Antibody variants against a bacterial MoaD/ThiS family protein

The target was a bacterial MoaD/ThiS family protein: MDVDVTLYPPLRHNRFSRATVSLKEPATIDTLLEHLVINQHEVGSVYVNGEYGVFSQSLANGDRVTLLPLIGGG

The starting antibody Fv, numbered sequentially along each chain, was: VH: EVQLVESGGGLVQPGGSLRLSCAASGFTINDKSMSWVRQAPGKGLEWVSLITGVGGLTYYADSVKGRFTISRDNSKNTLYLQMNSLRAEDTAVYYCARKGPTDSLGALAVWGQGTLVTVSS VL: DIQMTQSPSSLSASVGDRVTITCQASQDVYDLLNWYQQKPGKAPKLLIYDADTLQTGVPSRFSGSGSGTDFTFTISSLQPEDIATYYCQQVFTIPRTFGQGTKVEIK

Modelled complex:
Amino acid sequence: MDVDVTLYPPLRHNRFSRATVSLKEPATIDTLLEHLVINQHEVGSVYVNGEYGVFSQSLANGDRVTLLPLIGGG
Amino acid sequence: EVQLVESGGGLVQPGGSLRLSCAASGFTINDKSMSWVRQAPGKGLEWVSLITGVGGLTYYADSVKGRFTISRDNSKNTLYLQMNSLRAEDTAVYYCARKGPTDSLGALAVWGQGTLVTVSS
Amino acid sequence: DIQMTQSPSSLSASVGDRVTITCQASQDVYDLLNWYQQKPGKAPKLLIYDADTLQTGVPSRFSGSGSGTDFTFTISSLQPEDIATYYCQQVFTIPRTFGQGTKVEIK
């Protein structure tokens, strides 16, 4: 499956701001994080198709995923 | 077509409780991010609470945490705000709102008309 | 919590004037900032989301710009129906804080 991924700083550092990512089915947000080498604790919130999501959420082909960092005190 | 209608506001004594309802029509609330926003008389908007569509996670402003509970009843397509230990500073018009458009992360595109809560001795 | 400070708190302008409202965040909120219009006795109405994206059905005289901490909302030619209070809101993090509002009047 292909998913459209948007990363906010600092998650985009040495990666990308927005890209299509290919994943083997079945995939979840956790699968995506493993593929991108992003630790779950670096992520403050996840959005799938504009709706607030959870790490165990299943992904489908064409999903839009946005990852926001944990807020670090400022 | 798409509507939110709040009810349950009124006059209550400090320390009292109220439950606000927000009836949705034209969409189902169970998979939507829903929020409560309040506005004290003559004042600005204050975000109060959010319930997520996926996972049903709940979040609260510090000013209401531990006293207010957001919930929904999917069989009635209705969002609730249970308000306990009410204080004078909770006096406000309470709006329910739904996230939209789909390409936004937190914009509130659909609003109810509001219901007034007055906390007074 | 992220504080949102609007300027000015109120303004008066003539029909046809360009009106500018600013919003400053206490820390970086990227482009995750929305603008709402609220007319007296009514619920807020979303005008702009993600700093510069115009909501469907909103007149093109409304616009937004900025990123990071400094944002601008503009009405290119003020109309009588634009009398309202305008609010910015950051949605980068919870709590999703609003600015204090800017009241716009016709002089």
């Amino acid at each position: 499956m292909d998913v459209d991924v948007t990363l906010y700083p600092p998650l985009r550092h040495n990666r990308f701001s927005r890209a299509t990512v290919s994943l083997k089915e079945p995939a979840t947000i956790d699968t995506l994080l493993e593929h991108l080498v992003i630790n779950q604790h670096e992520v403050g919130s996840v959005y799938v198709n504009g709706e607030y999501g959870v790490f165990s959420q299943s992904l489908a082909n064409g999903d839009r995923v946005t990852l926001l960092p944990l807020i670090g005190g400022g | 077509e798409v509507q939110l209608v709040e009810s349950g506001g009124g006059l209550v004594q400090p320390g009292g409780s109220l439950r606000l309802s927000c009836a949705a029509s034209g969409f189902t609330i169970n998979d939507k991010s829903m929020s409560w926003v309040r506005q004290a008389p003559g004042k600005g908007l204050e975000w109060v609470s959010l319930i997520t569509g996926v996972g049903g996670l709940t979040y609260y402003a510090d000013s209401v945490k531990g006293r207010f509970t957001i919930s929904r009843d999917n069989s009635k397509n209705t969002l609730y705000l249970q308000m306990n230990s009410l204080r004078a500073e909770d006096t406000a018009v309470y709006y329910c709102a739904r996230k939209g458009p789909t390409d936004s992360l937190g914009a509130l595109a659909v609003w109810g008309q509001g219901t007034l809560v007055t906390v007074s001795s | 919590d992220i504080q949102m400070t609007q300027s000015p708190s109120s303004l008066s302008a003539s029909v046809g004037d360009r009106v500018t409202i600013t919003c400053q965040a206490s820390q970086d909120v990227y482009d995750l900032l929305n603008w709402y219009q609220q007319k007296p006795g009514k619920a807020p109405k979303l005008l702009i989301y993600d700093a510069d994206t115009l909501q469907t059905g909103v007149p093109s005289r409304f616009s937004g710009s900025g990123s990071g901490t400094d944002f601008t909302f503009t009405i290119s030619s003020l109309q009588p129906e634009d009398i309202a209070t305008y609010y910015c809101q950051q949605v980068f993090t919870i709590p999703r804080t609003f600015g204090q509002g800017t009241k716009v009047e016709i002089k």

All structures and binding outcomes described here were computed, and none was measured.

The first trial made the change L32F in light CDR1, where Leu32 rested against target Tyr8 and Leu68. Per the model, binding fell sharply relative to the starting design, which remained the running best. The variant could not be placed reliably on the target, so its contacts were unknown. A rigid aromatic ring may have fitted this nonpolar spot less well than leucine.

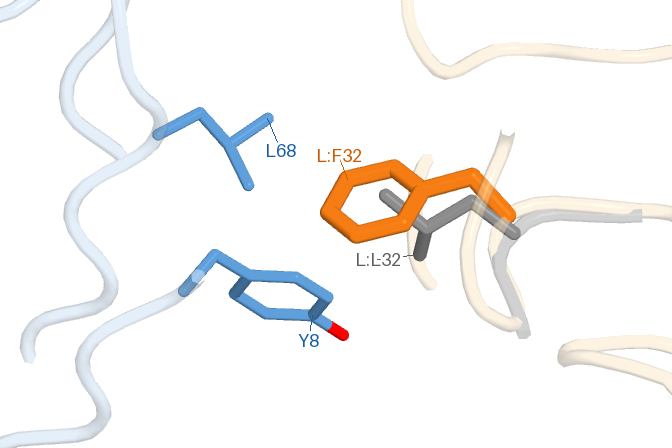
Light L32F is overlaid on the earlier pose near target Tyr8 and Leu68, with the old side chain gray, the new one orange and target residues blue. Here and below, any dashes link polar atoms that lie close in one sampled model; some don't hold up in repeat predictions, and the text doesn't count them.

The second trial combined heavy T102S and light T93V, both in CDR3 loops. Heavy Thr102 hydrogen-bonded through its backbone to target Arg64, and light Thr93 grazed target Ile71. The predicted outcome was an improvement, and the pair entered the running best. Ser102 kept the backbone bond, which needs no particular side chain, while Val93 made no lasting contact. The contacts did not explain the gain, and neither change could be credited alone.

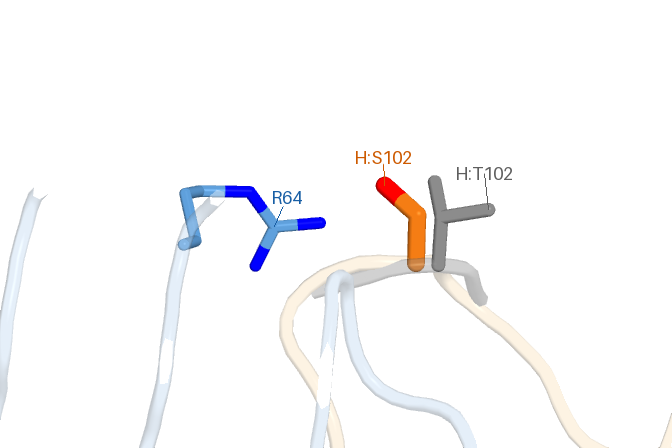
Heavy T102S is shown with target Arg64.

The third trial made V54N in heavy CDR2, where Val54 lay against target Gln57. Compared with the running best, the change was predicted to reduce affinity and was dropped. Asn54 stayed against Gln57 and added a hydrogen bond to it, while heavy Tyr59 gained contact with target Tyr52 and heavy Leu105 lost target Leu68. The new bond perhaps failed to repay the cost of stripping water from two amides.

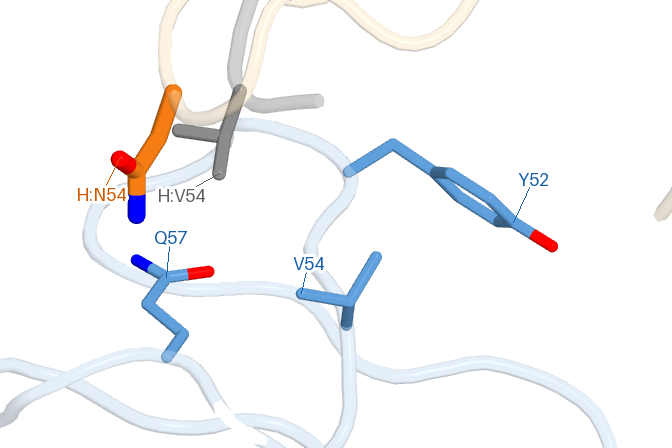
Heavy V54N is shown with target Tyr52, Val54 and Gln57.

The fourth trial made R96L in light CDR3, where Arg96 hydrogen-bonded to target Tyr47. The change appeared highly detrimental to predicted binding and was discarded. Leu96 only brushed target Tyr52. Heavy Leu50 gained contact with that tyrosine, but heavy Leu105 lost target Leu68 and light Tyr30 lost target Pro69. A shorter, nonpolar side chain could not bond to Tyr47, which probably loosened the surrounding interface.

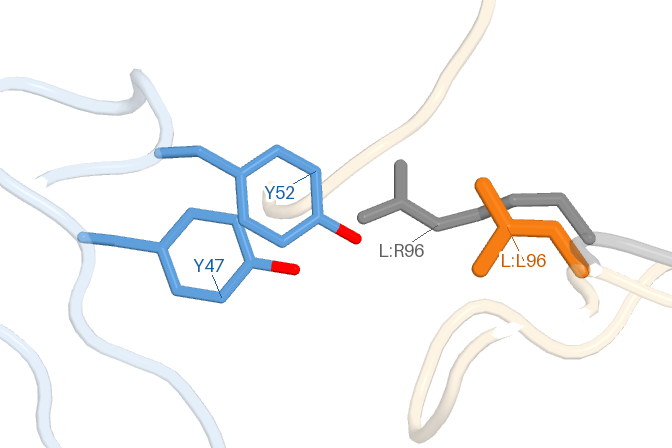
Light R96L is shown with target Tyr47 and Tyr52.

The fifth trial made D31G in heavy CDR1, where Asp31 had only slight contact with target Glu51. Modelled binding moved upward, and this variant became the running best. Gly31 was just as peripheral, so the contacts offered no explanation. Removing a negative charge near Glu51, or freeing the loop backbone, were only possibilities.

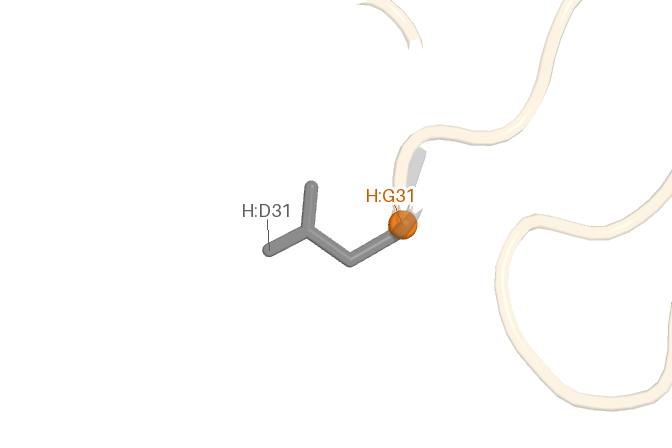
Heavy D31G is shown, with no target residue close enough to be drawn.

The sixth trial combined heavy T28G in CDR1 with heavy G53K and L57R in CDR2. Thr28 and Gly53 had no persistent target contact, and Leu57 skimmed target Val54. The predicted outcome was essentially no change, and the running best stood. Gly28 remained uninvolved, Lys53 met target Glu51, and Arg57 lay against target Val54. Heavy Tyr59 gained target Tyr52, while heavy Leu105 lost target Thr66 and Leu68, so gains and losses may have cancelled.

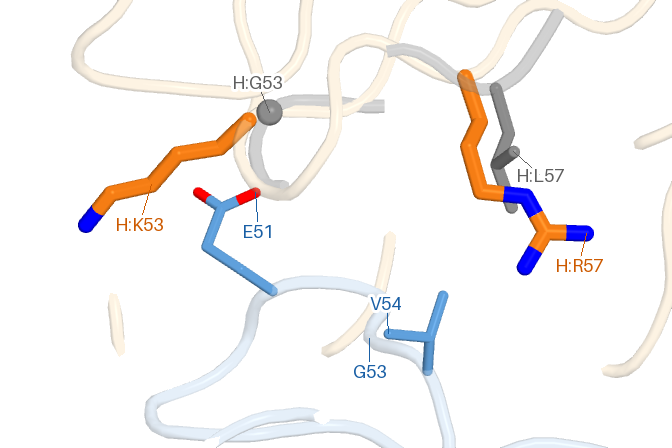
Heavy L57R and G53K are shown with target Glu51, Gly53 and Val54.

The seventh trial joined heavy S33G, in CDR1, to heavy G53K and L57R. Ser33 hydrogen-bonded to target Glu51 through both backbone and side chain, whereas Gly53 and Leu57 contributed little contact. Compared with the running best, the set was predicted to reduce affinity greatly and was dropped. No dependable pose emerged. Losing the serine hydroxyl may have mattered in this combination, but no single change could be blamed.

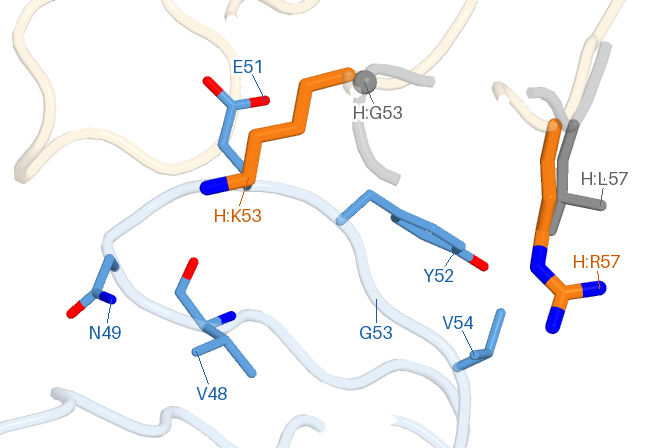
Heavy L57R and G53K are overlaid on the earlier pose near target Glu51, Tyr52 and Val54.

The eighth trial combined heavy G31E, S33G and G53K. Gly31 grazed target Glu51, Ser33 hydrogen-bonded to it, and Gly53 had no regular partner. The set appeared beneficial to predicted binding, and all three changes were carried forward. Glu31 stayed marginal, Gly33 retained the backbone bond, and Lys53 settled against Glu51. A positive side chain beside that carboxylate plausibly helped, although no variant isolated it. The result also showed that neither the serine hydroxyl nor the absence of an acid at heavy 31 was essential.

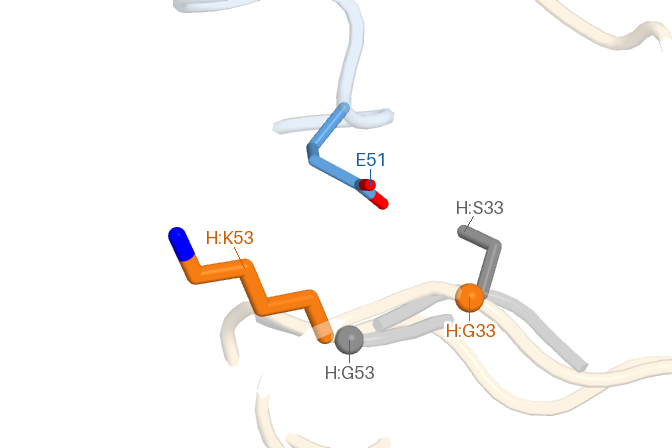
Heavy S33G and G53K are shown with target Glu51.

The ninth trial paired light L32F with V91I in light CDR3. Leu32 contacted target Tyr8 and Leu68, and Val91 lightly touched target Tyr47. Per the model, binding dropped far below the running best, and the pair was set aside. Both new residues kept their predecessors' partners, and heavy Lys99 gained target Glu51. However, heavy Leu105 lost target Thr66 and Leu68, and light Ile2 lost target Ile71. The added bulk may have displaced neighbouring residues, consistent with the first trial.

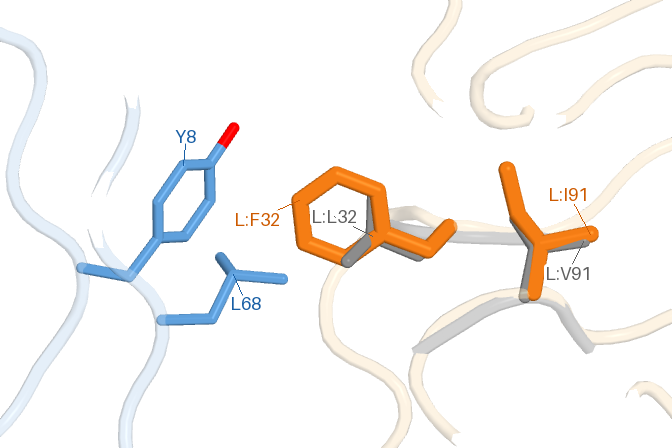
Light L32F and V91I are shown with target Tyr8 and Leu68.

The tenth trial made D31G in light CDR1, where Asp31 hydrogen-bonded to target Tyr8. The predicted outcome was a large loss, and the aspartate was retained. The variant had no trustworthy placement. Glycine has no side chain to accept a bond from the tyrosine hydroxyl, so an anchor was probably removed.

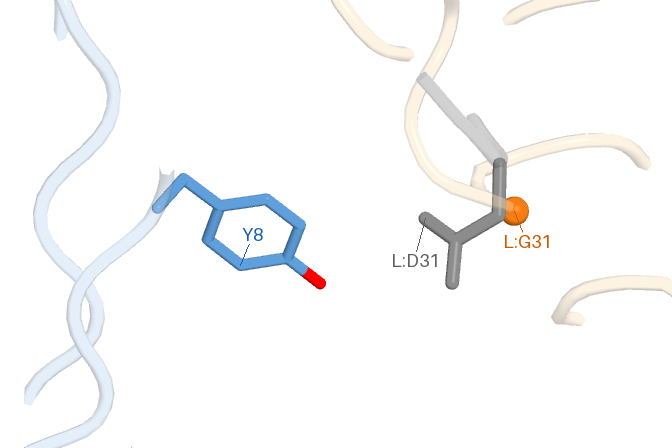
Light D31G is shown with target Tyr8.

The eleventh trial combined S102G and L105R in heavy CDR3. The Ser102 backbone bonded to target Arg64, and Leu105 nestled against target Tyr47, Thr66 and Leu68. The pair was predicted to weaken affinity greatly against the running best and was not kept. Gly102 only brushed target Asn49 and Gly50, while Arg105 bonded to target Tyr8 and lay against Tyr47 and Gly50. Heavy Asp103 gained a salt bridge to Arg64, but light Leu32 lost Tyr8. The new polar contacts apparently did not replace leucine's fit on a largely nonpolar patch, though the glycine may have shared responsibility.

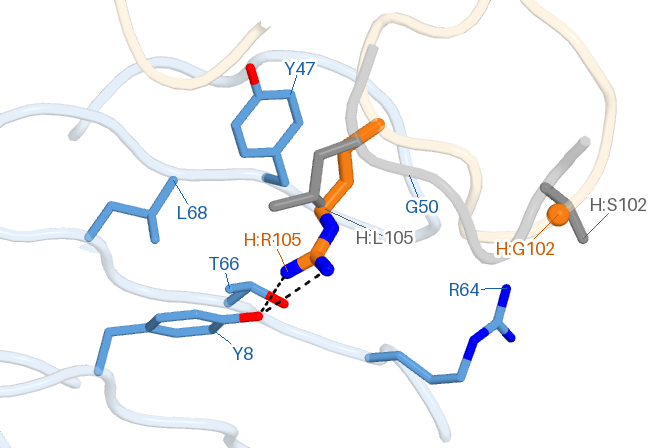
Heavy L105R and S102G are shown with target Tyr8, Tyr47, Gly50, Arg64, Thr66 and Leu68.

The twelfth trial combined heavy Y59D in CDR2, heavy S102R and light L32F. Tyr59 lay against target Tyr52, Ser102 bonded to target Arg64, and Leu32 met target Tyr8 and Leu68. The set appeared strongly detrimental to predicted binding and was discarded. Asp59 lost hold of the target. Arg102 bonded to target Asn49 and the backbones of Gly50 and Gly62, but brought its positive charge close to Arg64. Phe32 kept leucine's partners, while heavy Leu105 lost Leu68, and light Ile2 and Gln27 lost target Ile71. Lost aromatic packing, repulsion and crowding could each have contributed.

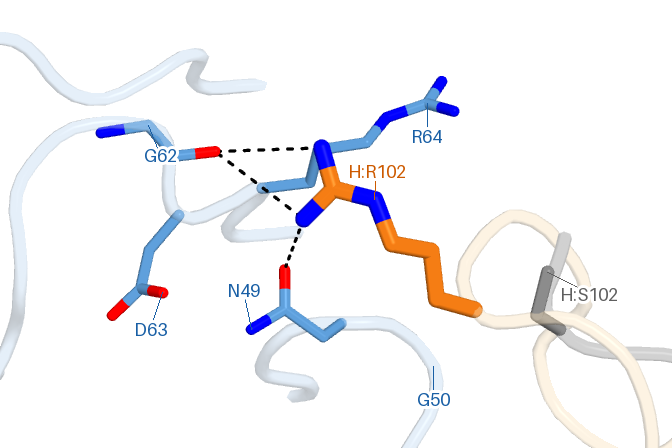
Heavy S102R is shown with target Asn49, Gly50, Gly62, Asp63 and Arg64.

The thirteenth trial paired heavy S102Q with light L32Y, replacing the serine bonded to target Arg64 and the leucine against target Tyr8 and Leu68. Modelled binding moved steeply downward, leaving the running best unchanged. The complex could not be modelled with confidence. Another ring at light 32 was a likely cause, although the longer glutamine could not be excluded.

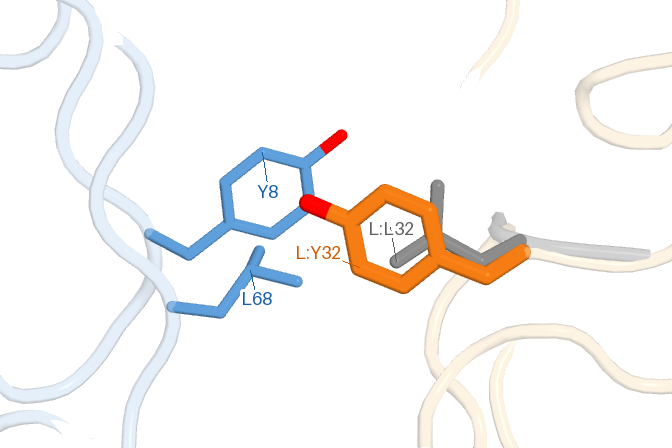
Light L32Y is overlaid on the earlier pose near target Tyr8 and Leu68.

The fourteenth trial made T52S in heavy CDR2, where Thr52 pressed against target Tyr52. The predicted outcome was a loss, and threonine stayed. Ser52 scarcely reached the tyrosine. Since serine keeps the hydroxyl, threonine's methyl group probably supplied the useful packing.

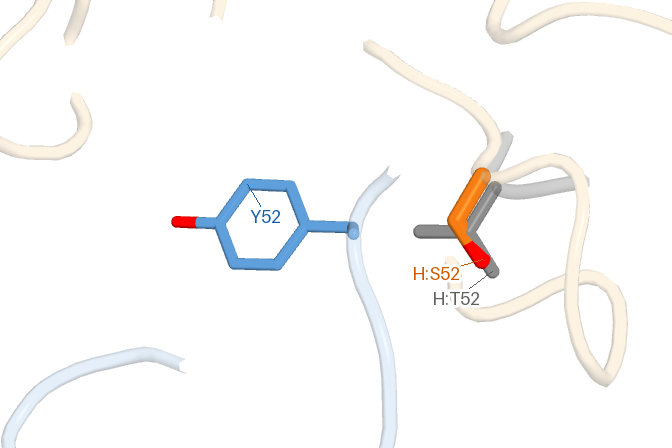
Heavy T52S is shown with target Tyr52.

The fifteenth trial made L57Y in heavy CDR2, where Leu57 skimmed target Val54. Compared with the running best, the change was predicted to reduce affinity substantially and was dropped. Tyr57 made fuller contact with Val54, but heavy Leu105 lost target Leu68. The ring may have shifted the antibody's seating, although the contacts did not explain so large a fall.

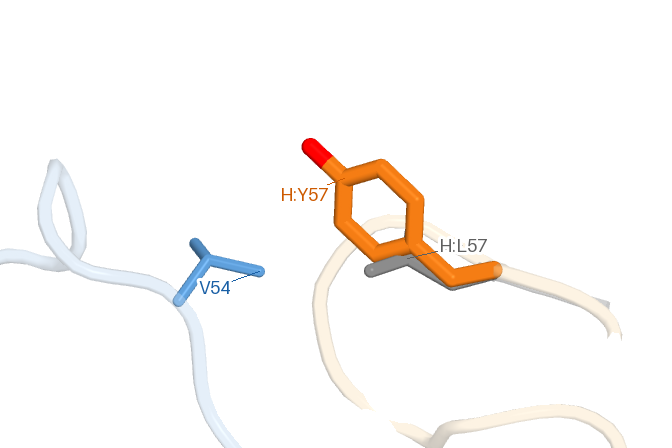
Heavy L57Y is shown with target Val54.

The sixteenth trial combined heavy T52V and light R96I. Thr52 rested on target Tyr52, and Arg96 hydrogen-bonded to target Tyr47. The pair appeared very damaging to predicted binding and was not adopted. No reliable pose was obtained. Removing the arginine, already costly in the fourth trial, could have sufficed, so the effect of valine remained unknown.

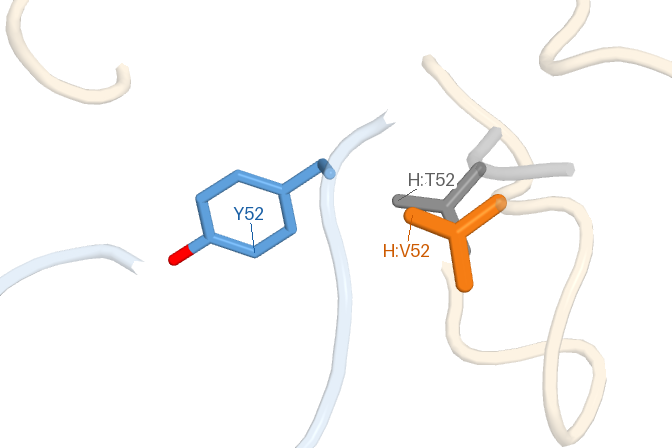
Heavy T52V is shown with target Tyr52.

The best design overall came from the eighth trial and differed from the start by heavy D31E, S33G, G53K and T102S and light T93V. Its predicted binding was far better than the start's, and its interface was confidently modelled, with light Val93 now resting against target Ile71.

Its sequence was: VH: EVQLVESGGGLVQPGGSLRLSCAASGFTINEKGMSWVRQAPGKGLEWVSLITKVGGLTYYADSVKGRFTISRDNSKNTLYLQMNSLRAEDTAVYYCARKGPSDSLGALAVWGQGTLVTVSS VL: DIQMTQSPSSLSASVGDRVTITCQASQDVYDLLNWYQQKPGKAPKLLIYDADTLQTGVPSRFSGSGSGTDFTFTISSLQPEDIATYYCQQVFVIPRTFGQGTKVEIK

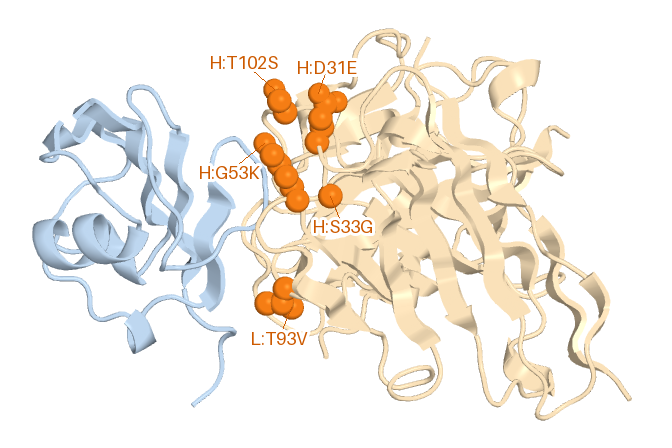
The final complex is shown with the target pale blue, the antibody pale orange and the side chains that differ from the start as orange spheres.

The predictions favored leucines at light 32 and heavy 105 against the target surface formed by Tyr8, Tyr47, Thr66 and Leu68, with light Asp31 and Arg96 as hydrogen-bond partners for Tyr8 and Tyr47. Light Tyr30 and Phe92, never varied, covered the neighbouring prolines and Ile71. Target Tyr52 was matched by heavy Thr52 and Tyr59, and target Gln57 by heavy Val54. Around target Glu51, the favored design offered a backbone bond from heavy 33 and a lysine at heavy 53, and near target Arg64 a small serine at heavy 102 that bonded through its backbone.

The predictions disfavored aromatic rings at light 32 and heavy 57, trimming heavy Thr52, and removing the side chains bonded to Tyr8 and Tyr47. Arginine at heavy 102 or 105 was also suspect, though tested only alongside other changes. Extra hydrogen bonds did not improve predicted binding in variants that also gave up existing nonpolar contacts.